The surface that this binder covered on protein S100-A14 was mostly helical. It took in the target's leucine-rich N-terminal helix, the loop and helix that follow, and a later helix studded with aromatic side chains. The binder was an 80-residue miniprotein with three helices.

Target sequence: MCSLSLYLSLSQSQFSDLEKAINTLVTNFHSASADKGPSLKADEFKNLLSSQLPNLVKTTGGDAGFGEVMKLMGVKDGEGITFKHFWSLIQNVASSQYGQLSHEKVSKCTCLLL

Starting binder sequence: HSDEERREMKRIILELMEEILDEMEEIVDKNPKKRYLKEIIEEMKRKARRFRRNIDDVDDEEFEIFRFLFKIFVTIFLKL

Computed backbone of the complex, before any changes:
Amino acid sequence: MCSLSLYLSLSQSQFSDLEKAINTLVTNFHSASADKGPSLKADEFKNLLSSQLPNLVKTTGGDAGFGEVMKLMGVKDGEGITFKHFWSLIQNVASSQYGQLSHEKVSKCTCLLL
Amino acid sequence: HSDEERREMKRIILELMEEILDEMEEIVDKNPKKRYLKEIIEEMKRKARRFRRNIDDVDDEEFEIFRFLFKIFVTIFLKL
Repeated sequence: MCSLSLYLSLSQSQFSDLEKAINTLVTNFHSASADKGPSLKADEFKNLLSSQLPNLVKTTGGDAGFGEVMKLMGVKDGEGITFKHFWSLIQNVASSQYGQLSHEKVSKCTCLLL
Repeated sequence: HSDEERREMKRIILELMEEILDEMEEIVDKNPKKRYLKEIIEEMKRKARRFRRNIDDVDDEEFEIFRFLFKIFVTIFLKL
């Protein structure tokens, strides 16, 4: 039987630099929220992306700056950034950066694959 | 490796993903503070079912992107 814990144990060492950067942003996302709540202010998120994940901003559309990132997330001016907005960004980045992802090795659950 | 073997591997991986997503959904149902994650879990379950139903037509690029997103989401879920 494969469980969530076993899956992660088998796959932990195969994260790409992009995955590590995304995990760092997620960790800092929750830490940056004053009440550990579900959203950040736009300026807080901009600072977080610029300082922690400059390559992510670079890779979201060539000349794209923070405005393009906000558009990809569907965030309006003045609106806080929720985790769902952030997840939308991750989905778009993954689609646009497929070439880097093609070298990812995701360990299959060994309990099913012998 | 034949095309049949590759499709069976995808099917097994998708079934495992759905099983893990079911476990994650049970955890979220017991913890209301994580309710905002339930919608994402449900979206991933729907996509995994769609891939399984259409396994012969699944684009390899789309499948690998989905595996990457699943791996990232599981990792995030365990840290929250």

All structures and effects on binding described here were computed, and none was measured experimentally. Each design was made from the best one so far, called the reference, and compared with it. Edits always refer to binder residues.

## Design 1: E19R/I76K/F77L

In the starting binder, E19 on helix 1 grazed target C2. On helix 3, I76 lay against target V26, F83 and W87, while F77 had no steady partner. The prediction for E19R/I76K/F77L against the reference was weaker binding.

The variant could not be placed reliably on the target. A lysine charge beside hydrophobic residues may have been costly, but no edit was tested alone. All three were dropped.

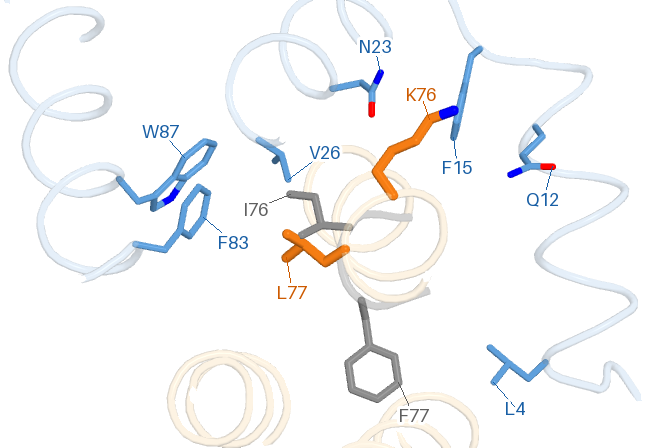
I76K and F77L near target F15, V26, F83 and W87, with old side chains in gray, new ones in orange and target residues in blue. Only one of the repeated predictions is pictured each time, with dashes for its possible hydrogen bonds; a bond that most other predictions lack is treated as absent in the text.

## Design 2: L78V

Binder L78, near the end of helix 3, rested on target L4 and L8. Versus the reference, L78V was predicted to bind better.

The valine only brushed target L8, while binder L80 gained contact with target F83. A shorter side chain may have let the binder's tail settle more comfortably. L78V was carried forward.

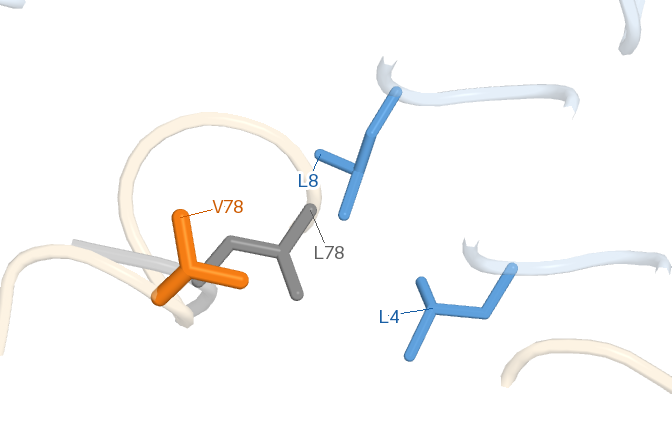
L78V beside target L4 and L8.

## Design 3: I76Q

Binder I76 sat among target N23, V26, F83 and W87. On this prediction, I76Q would make binding stronger.

Glutamine left the aromatic pair but stayed against target N23 and V26, and it hydrogen-bonded to T27 and to both the backbone and side chain of N23. Its neutral amide probably satisfied polar groups that isoleucine could only cover. Elsewhere, binder E23 met target S3, and the backbone of binder L80 bonded to target H30. I76Q was kept.

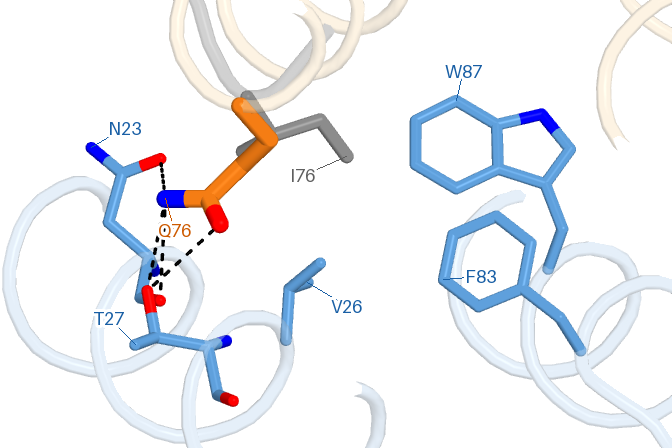
I76Q among target N23, V26, T27, F83 and W87.

## Design 4: I40V

On helix 2, binder I40 leaned on target F83 and W87. The I40V variant was expected to bind on par with the reference.

Valine reached both rings, suggesting that isoleucine's extra carbon was dispensable. Binder E43 gained a hydrogen bond to target Q91 and binder F73 met target F83, while binder L80 lost its bond to target H30 and its contact with F83. The edit was not adopted.

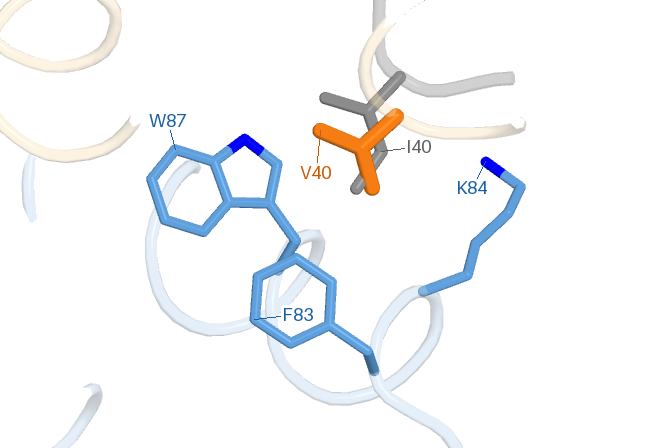
I40V with target F83, K84 and W87.

## Design 5: K71R

Binder K71, on helix 3, lay along target F15, bonded to the backbone of Q14 and formed a salt bridge with target E19. With K71R, modelled binding came out about the same.

Arginine retained only the F15 contact. Binder T75 also lost target F15, and binder L80 lost its bond to target H30 and its contact with F83. These losses do not explain the even result. The reference kept lysine.

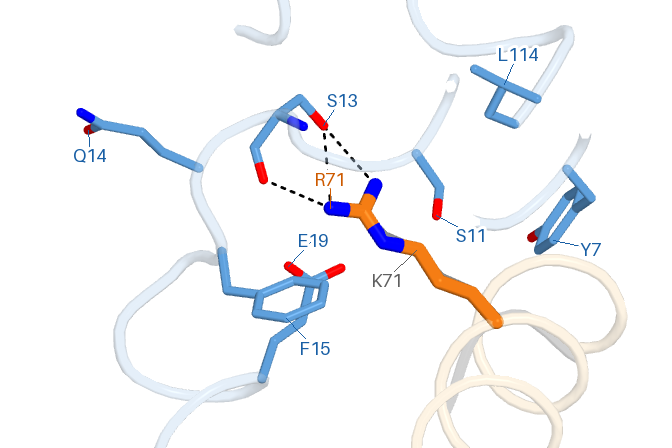
K71R near target S11, S13, Q14, F15 and E19.

## Design 6: V74H

Binder V74, on helix 3, nestled against target Y7 and L8. Variant V74H showed a large loss in predicted affinity.

No dependable binding arrangement emerged. Histidine is bigger and more polar than valine, and it probably fitted poorly against this hydrophobic part of the target's first helix. Valine stayed.

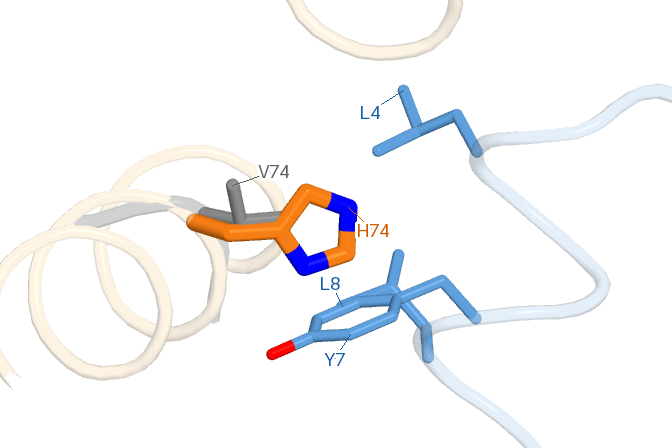
V74H laid onto the reference's pose, beside target L4, Y7 and L8.

## Design 7: E19D/L37Y/I40V/F68L

Binder E19 skimmed target S3. On helix 2, L37 touched target F83, and I40 touched target F83 and W87. On helix 3, F68 spanned target E19, I22, A94 and L101. Against the reference, E19D/L37Y/I40V/F68L gave stronger computed binding.

Binder D19 had no lasting contact, whereas Y37 kept target F83 and added packing and a hydrogen bond with H30. Binder V40 added target K84, and binder L68 settled on target L18 and E19. Among other shifts, binder E23 bonded to the backbone of target M1, and binder L80 let go of the target.

Tyrosine's ring and hydroxyl plausibly suited the neighboring phenylalanine and histidine, although no single edit can be credited. All four were carried forward.

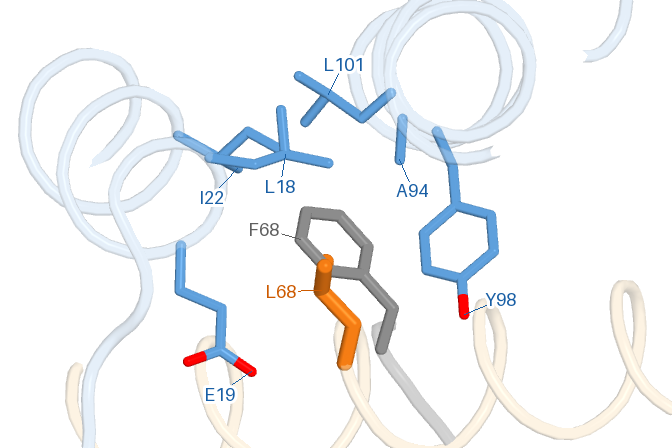
F68L among target L18, E19, I22, A94, Y98 and L101.

## Design 8: E64I

Early in helix 3, binder E64 lay against target Y98. Versus the reference, E64I was predicted to bind about equally well.

Isoleucine touched the same ring and nothing new, so glutamate's short carbon chain may already have supplied the useful contact. The edit was left out.

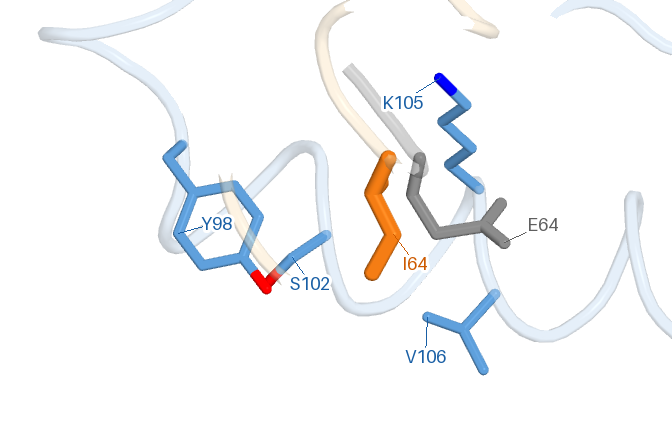
E64I near target Y98, S102, K105 and V106.

## Design 9: I65T

The next binder residue, I65, pressed against target S95 and Y98. According to the prediction, I65T would weaken binding.

Threonine lost both partners and touched target A94 instead. Being smaller and more polar, it was probably less able to cover the tyrosine ring. Isoleucine was retained.

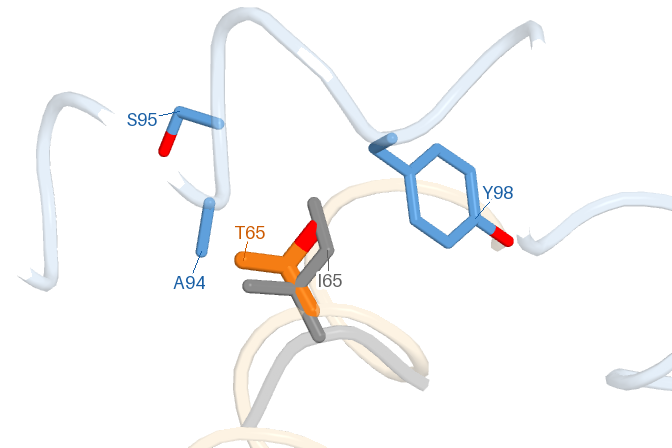
I65T with target A94, S95 and Y98.

## Design 10: I27N

Binder I27, on helix 1, touched target M1. The I27N variant was expected to roughly match the reference in binding.

Asparagine found no stable partner, and binder M24 lost contact with target L4. These contacts near the tip of the target chain apparently contributed little. The reference was unchanged.

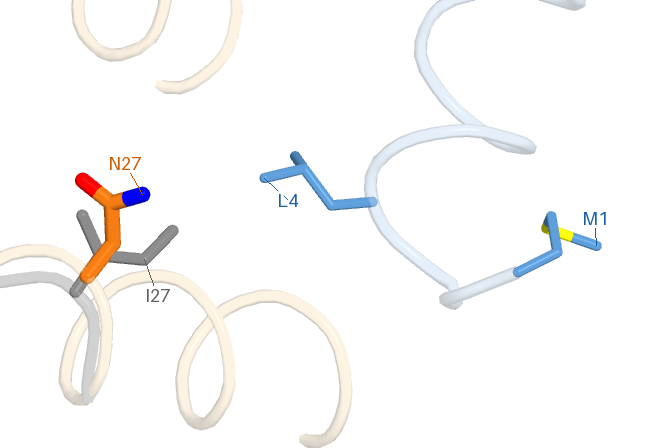
I27N beside target M1 and L4.

## Design 11: I72T

In the middle of helix 3, binder I72 fitted against target E19 and I22. With I72T, modelled binding was far worse.

The variant had no trustworthy placement. Threonine preserves isoleucine's branching but offers less hydrocarbon and adds a hydroxyl, which may have been buried without a partner. The edit was discarded.

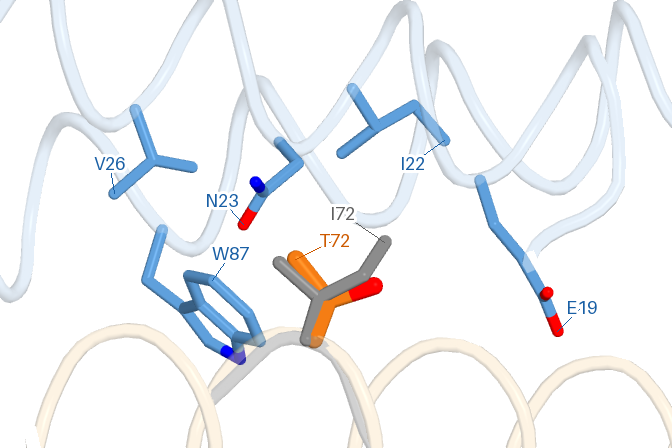
I72T laid onto the reference's pose, among target E19, I22, N23, V26 and W87.

## Design 12: E61Y

Binder E61, near the start of helix 3, contacted target Y98. Variant E61Y showed essentially no change in predicted affinity.

Tyrosine lay against target Y98 and G99 and hydrogen-bonded to the backbones of S95 and G99, while binder E23 lost its bond to target M1. Hydrogen bonds at an interface's edge often just replace bonds to water, which may explain the tie. Glutamate stayed.

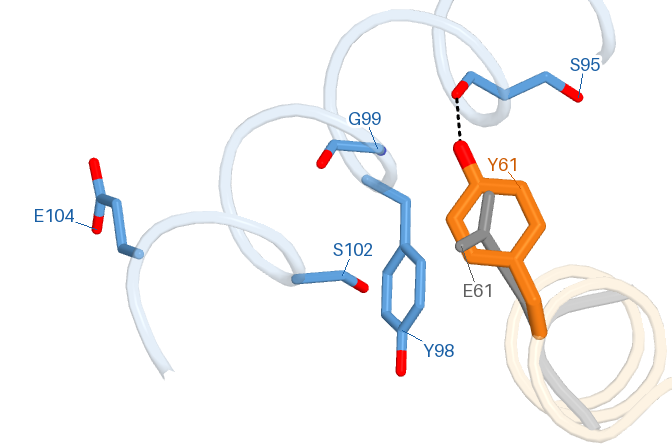
E61Y near target S95, Y98 and G99.

## Design 13: Y37V/V40F/I72V/K79T

Binder Y37 engaged target H30 and F83, and binder V40 met target F83, K84 and W87. Binder I72 rested on target E19 and I22, while binder K79 just reached target N23 and T27. Against the reference, Y37V/V40F/I72V/K79T gave much weaker computed binding.

The complex was too uncertain to read new contacts from. Valine at 37 cannot make tyrosine's hydrogen bond, phenylalanine at 40 may have crowded the target's rings, and valine at 72 may have left a gap. The effects could not be separated, and all four edits were dropped.

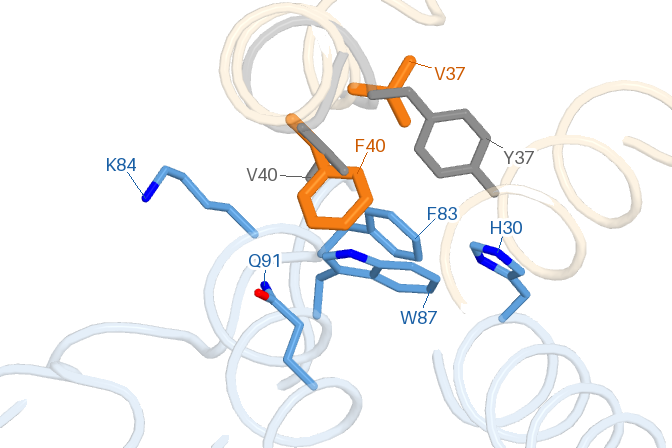
V40F and Y37V laid onto the reference's pose, near target H30, F83, K84 and W87.

## Design 14: E39R

Binder E39, on helix 2, lay against target K84, its salt-bridge partner in the starting design. Versus the reference, E39R was predicted to bind far worse.

No reliable complex resulted. Replacing a negative charge with a positive one beside a lysine probably turned attraction into repulsion. Glutamate was retained.

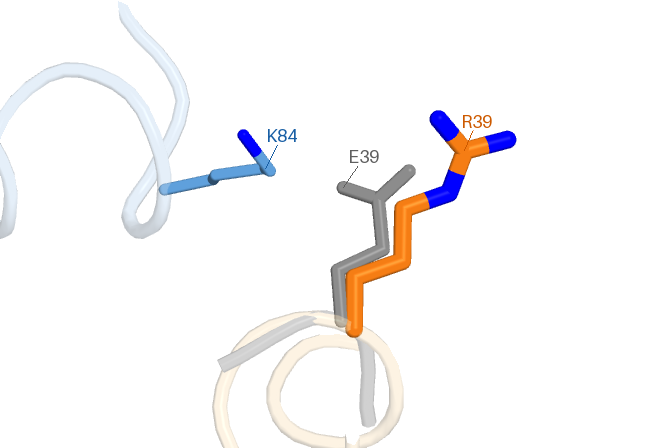
E39R laid onto the reference's pose, next to target K84.

## Design 15: E64R/I65S/L69M/V74I

Along helix 3, binder E64 touched target Y98, and binder I65 touched target S95 and Y98. Binder L69 sat among target W87, I90, Q91 and A94, and binder V74 met target Y7 and L8. On this prediction, E64R/I65S/L69M/V74I would make binding much weaker.

The variant's position on the target was unresolved. Serine at 65 echoed the unfavorable threonine, and isoleucine added bulk at 74 as histidine had, but the cause was not isolated. None of the edits was kept.

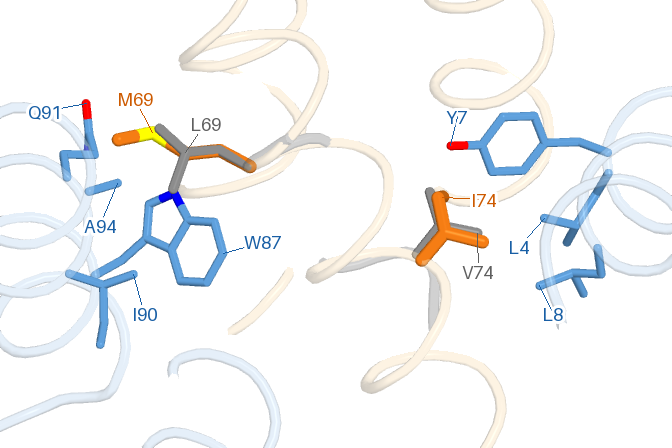
L69M and V74I laid onto the reference's pose, with target Y7, L8, W87, I90, Q91 and A94.

## Design 16: L80Q

By this point L80, the binder's C-terminal residue, had no consistent contact with the target. The L80Q variant was expected to bind more strongly than the reference.

Glutamine settled against target H30. Binder Y36 gained target H30 and F83, and binder I72 gained target F15, although binder E23 lost a hydrogen bond to target S3. A polar side chain may have suited this chain end better than a loose leucine. L80Q was carried forward.

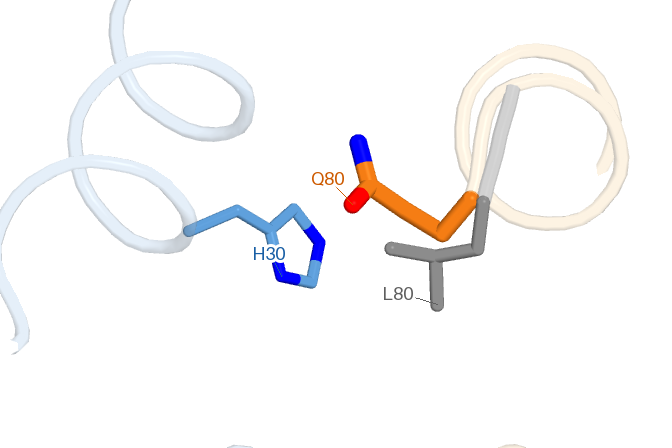
L80Q beside target H30.

## Design 17: I20V/Y36Q/K71R

Binder I20, on helix 1, touched target S3, L4 and Y7, and binder Y36, on helix 2, touched target H30 and F83. Binder K71 lay against target S11 and F15, bonded to the Q14 backbone and paired with target E19. With I20V/Y36Q/K71R, modelled binding was better.

Valine kept the same partners, while glutamine only grazed those of the tyrosine. Arginine held target F15 and the E19 salt bridge and bonded to the backbones of S11 and S13. Binder E23 gained a bond to the backbone of target C2, though some packing on target L8 and W87 was lost.

Arginine's broad charged head may have suited the loop's backbone, but K71R alone had made no difference earlier, so the gain belongs to the combination. All three edits were kept.

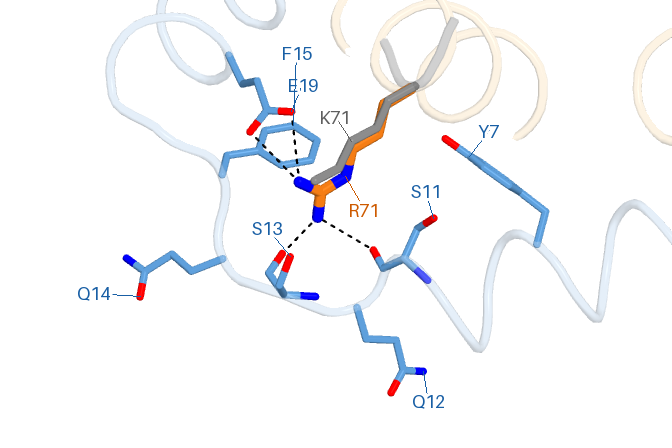
K71R with target S11, Q12, S13, Q14, F15 and E19.

## Design 18: T75L

Binder T75, on helix 3, rested on target F15. Variant T75L showed a large loss in predicted affinity.

The binder could not be positioned with confidence. Leucine often suits an aromatic neighbor, but here there was probably too little room for it. Threonine stayed.

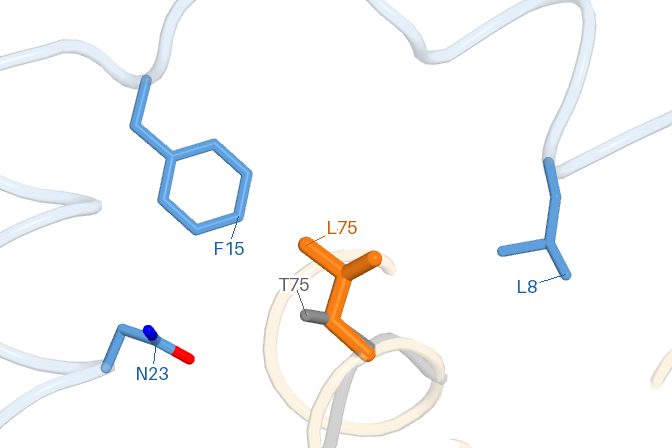
T75L laid onto the reference's pose, near target L8, F15 and N23.

## The resulting binder

Design 17 was the best overall, with a confidently modelled interface and far better predicted binding than the start. It carried E19D/I20V/Y36Q/L37Y/I40V/F68L/K71R/I76Q/L78V/L80Q.

Final binder sequence: HSDEERREMKRIILELMEDVLDEMEEIVDKNPKKRQYKEVIEEMKRKARRFRRNIDDVDDEEFEIFRLLFRIFVTQFVKQ

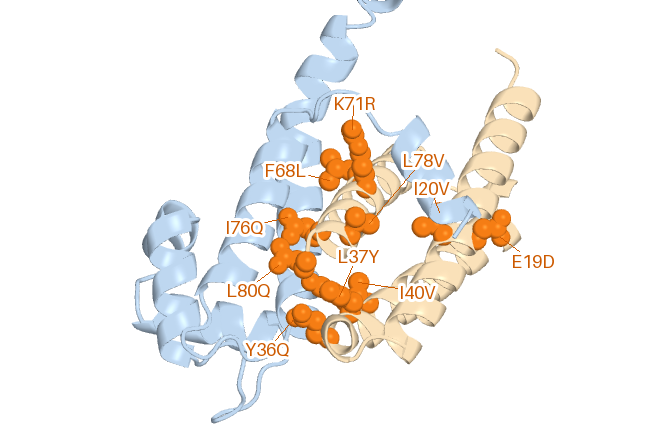
The final complex, with the target in pale blue, the binder in pale orange and side chains that differ from the start as orange spheres.

## What this target wants

The predictions favor an interface carried by binder helix 3, with aliphatic side chains of closely matched size: I65 on target Y98, L69 on target W87 and A94, I72 on target I22, and V74 on target Y7. Small residues are favored at binder positions 75 and 78. Polar groups are favored where they have partners, with glutamine at 76 for target N23 and T27, glutamine at 80 beside target H30, and a positive residue at 71 near target E19.

On helix 2, the predictions favor glutamate at 39 facing target K84 and valine or isoleucine at 40 against target F83 and W87. Tyrosine at 37 fits target H30, though it was introduced only in combination. On helix 1, binder V20 and E23 hold the target's N-terminus through packing and hydrogen bonds.

Edits at binder positions 27, 61 and 64 made little predicted difference on their own. The changes to avoid are small polar residues at 65 or 72, histidine at 74, extra bulk at 75 and a positive charge at 39.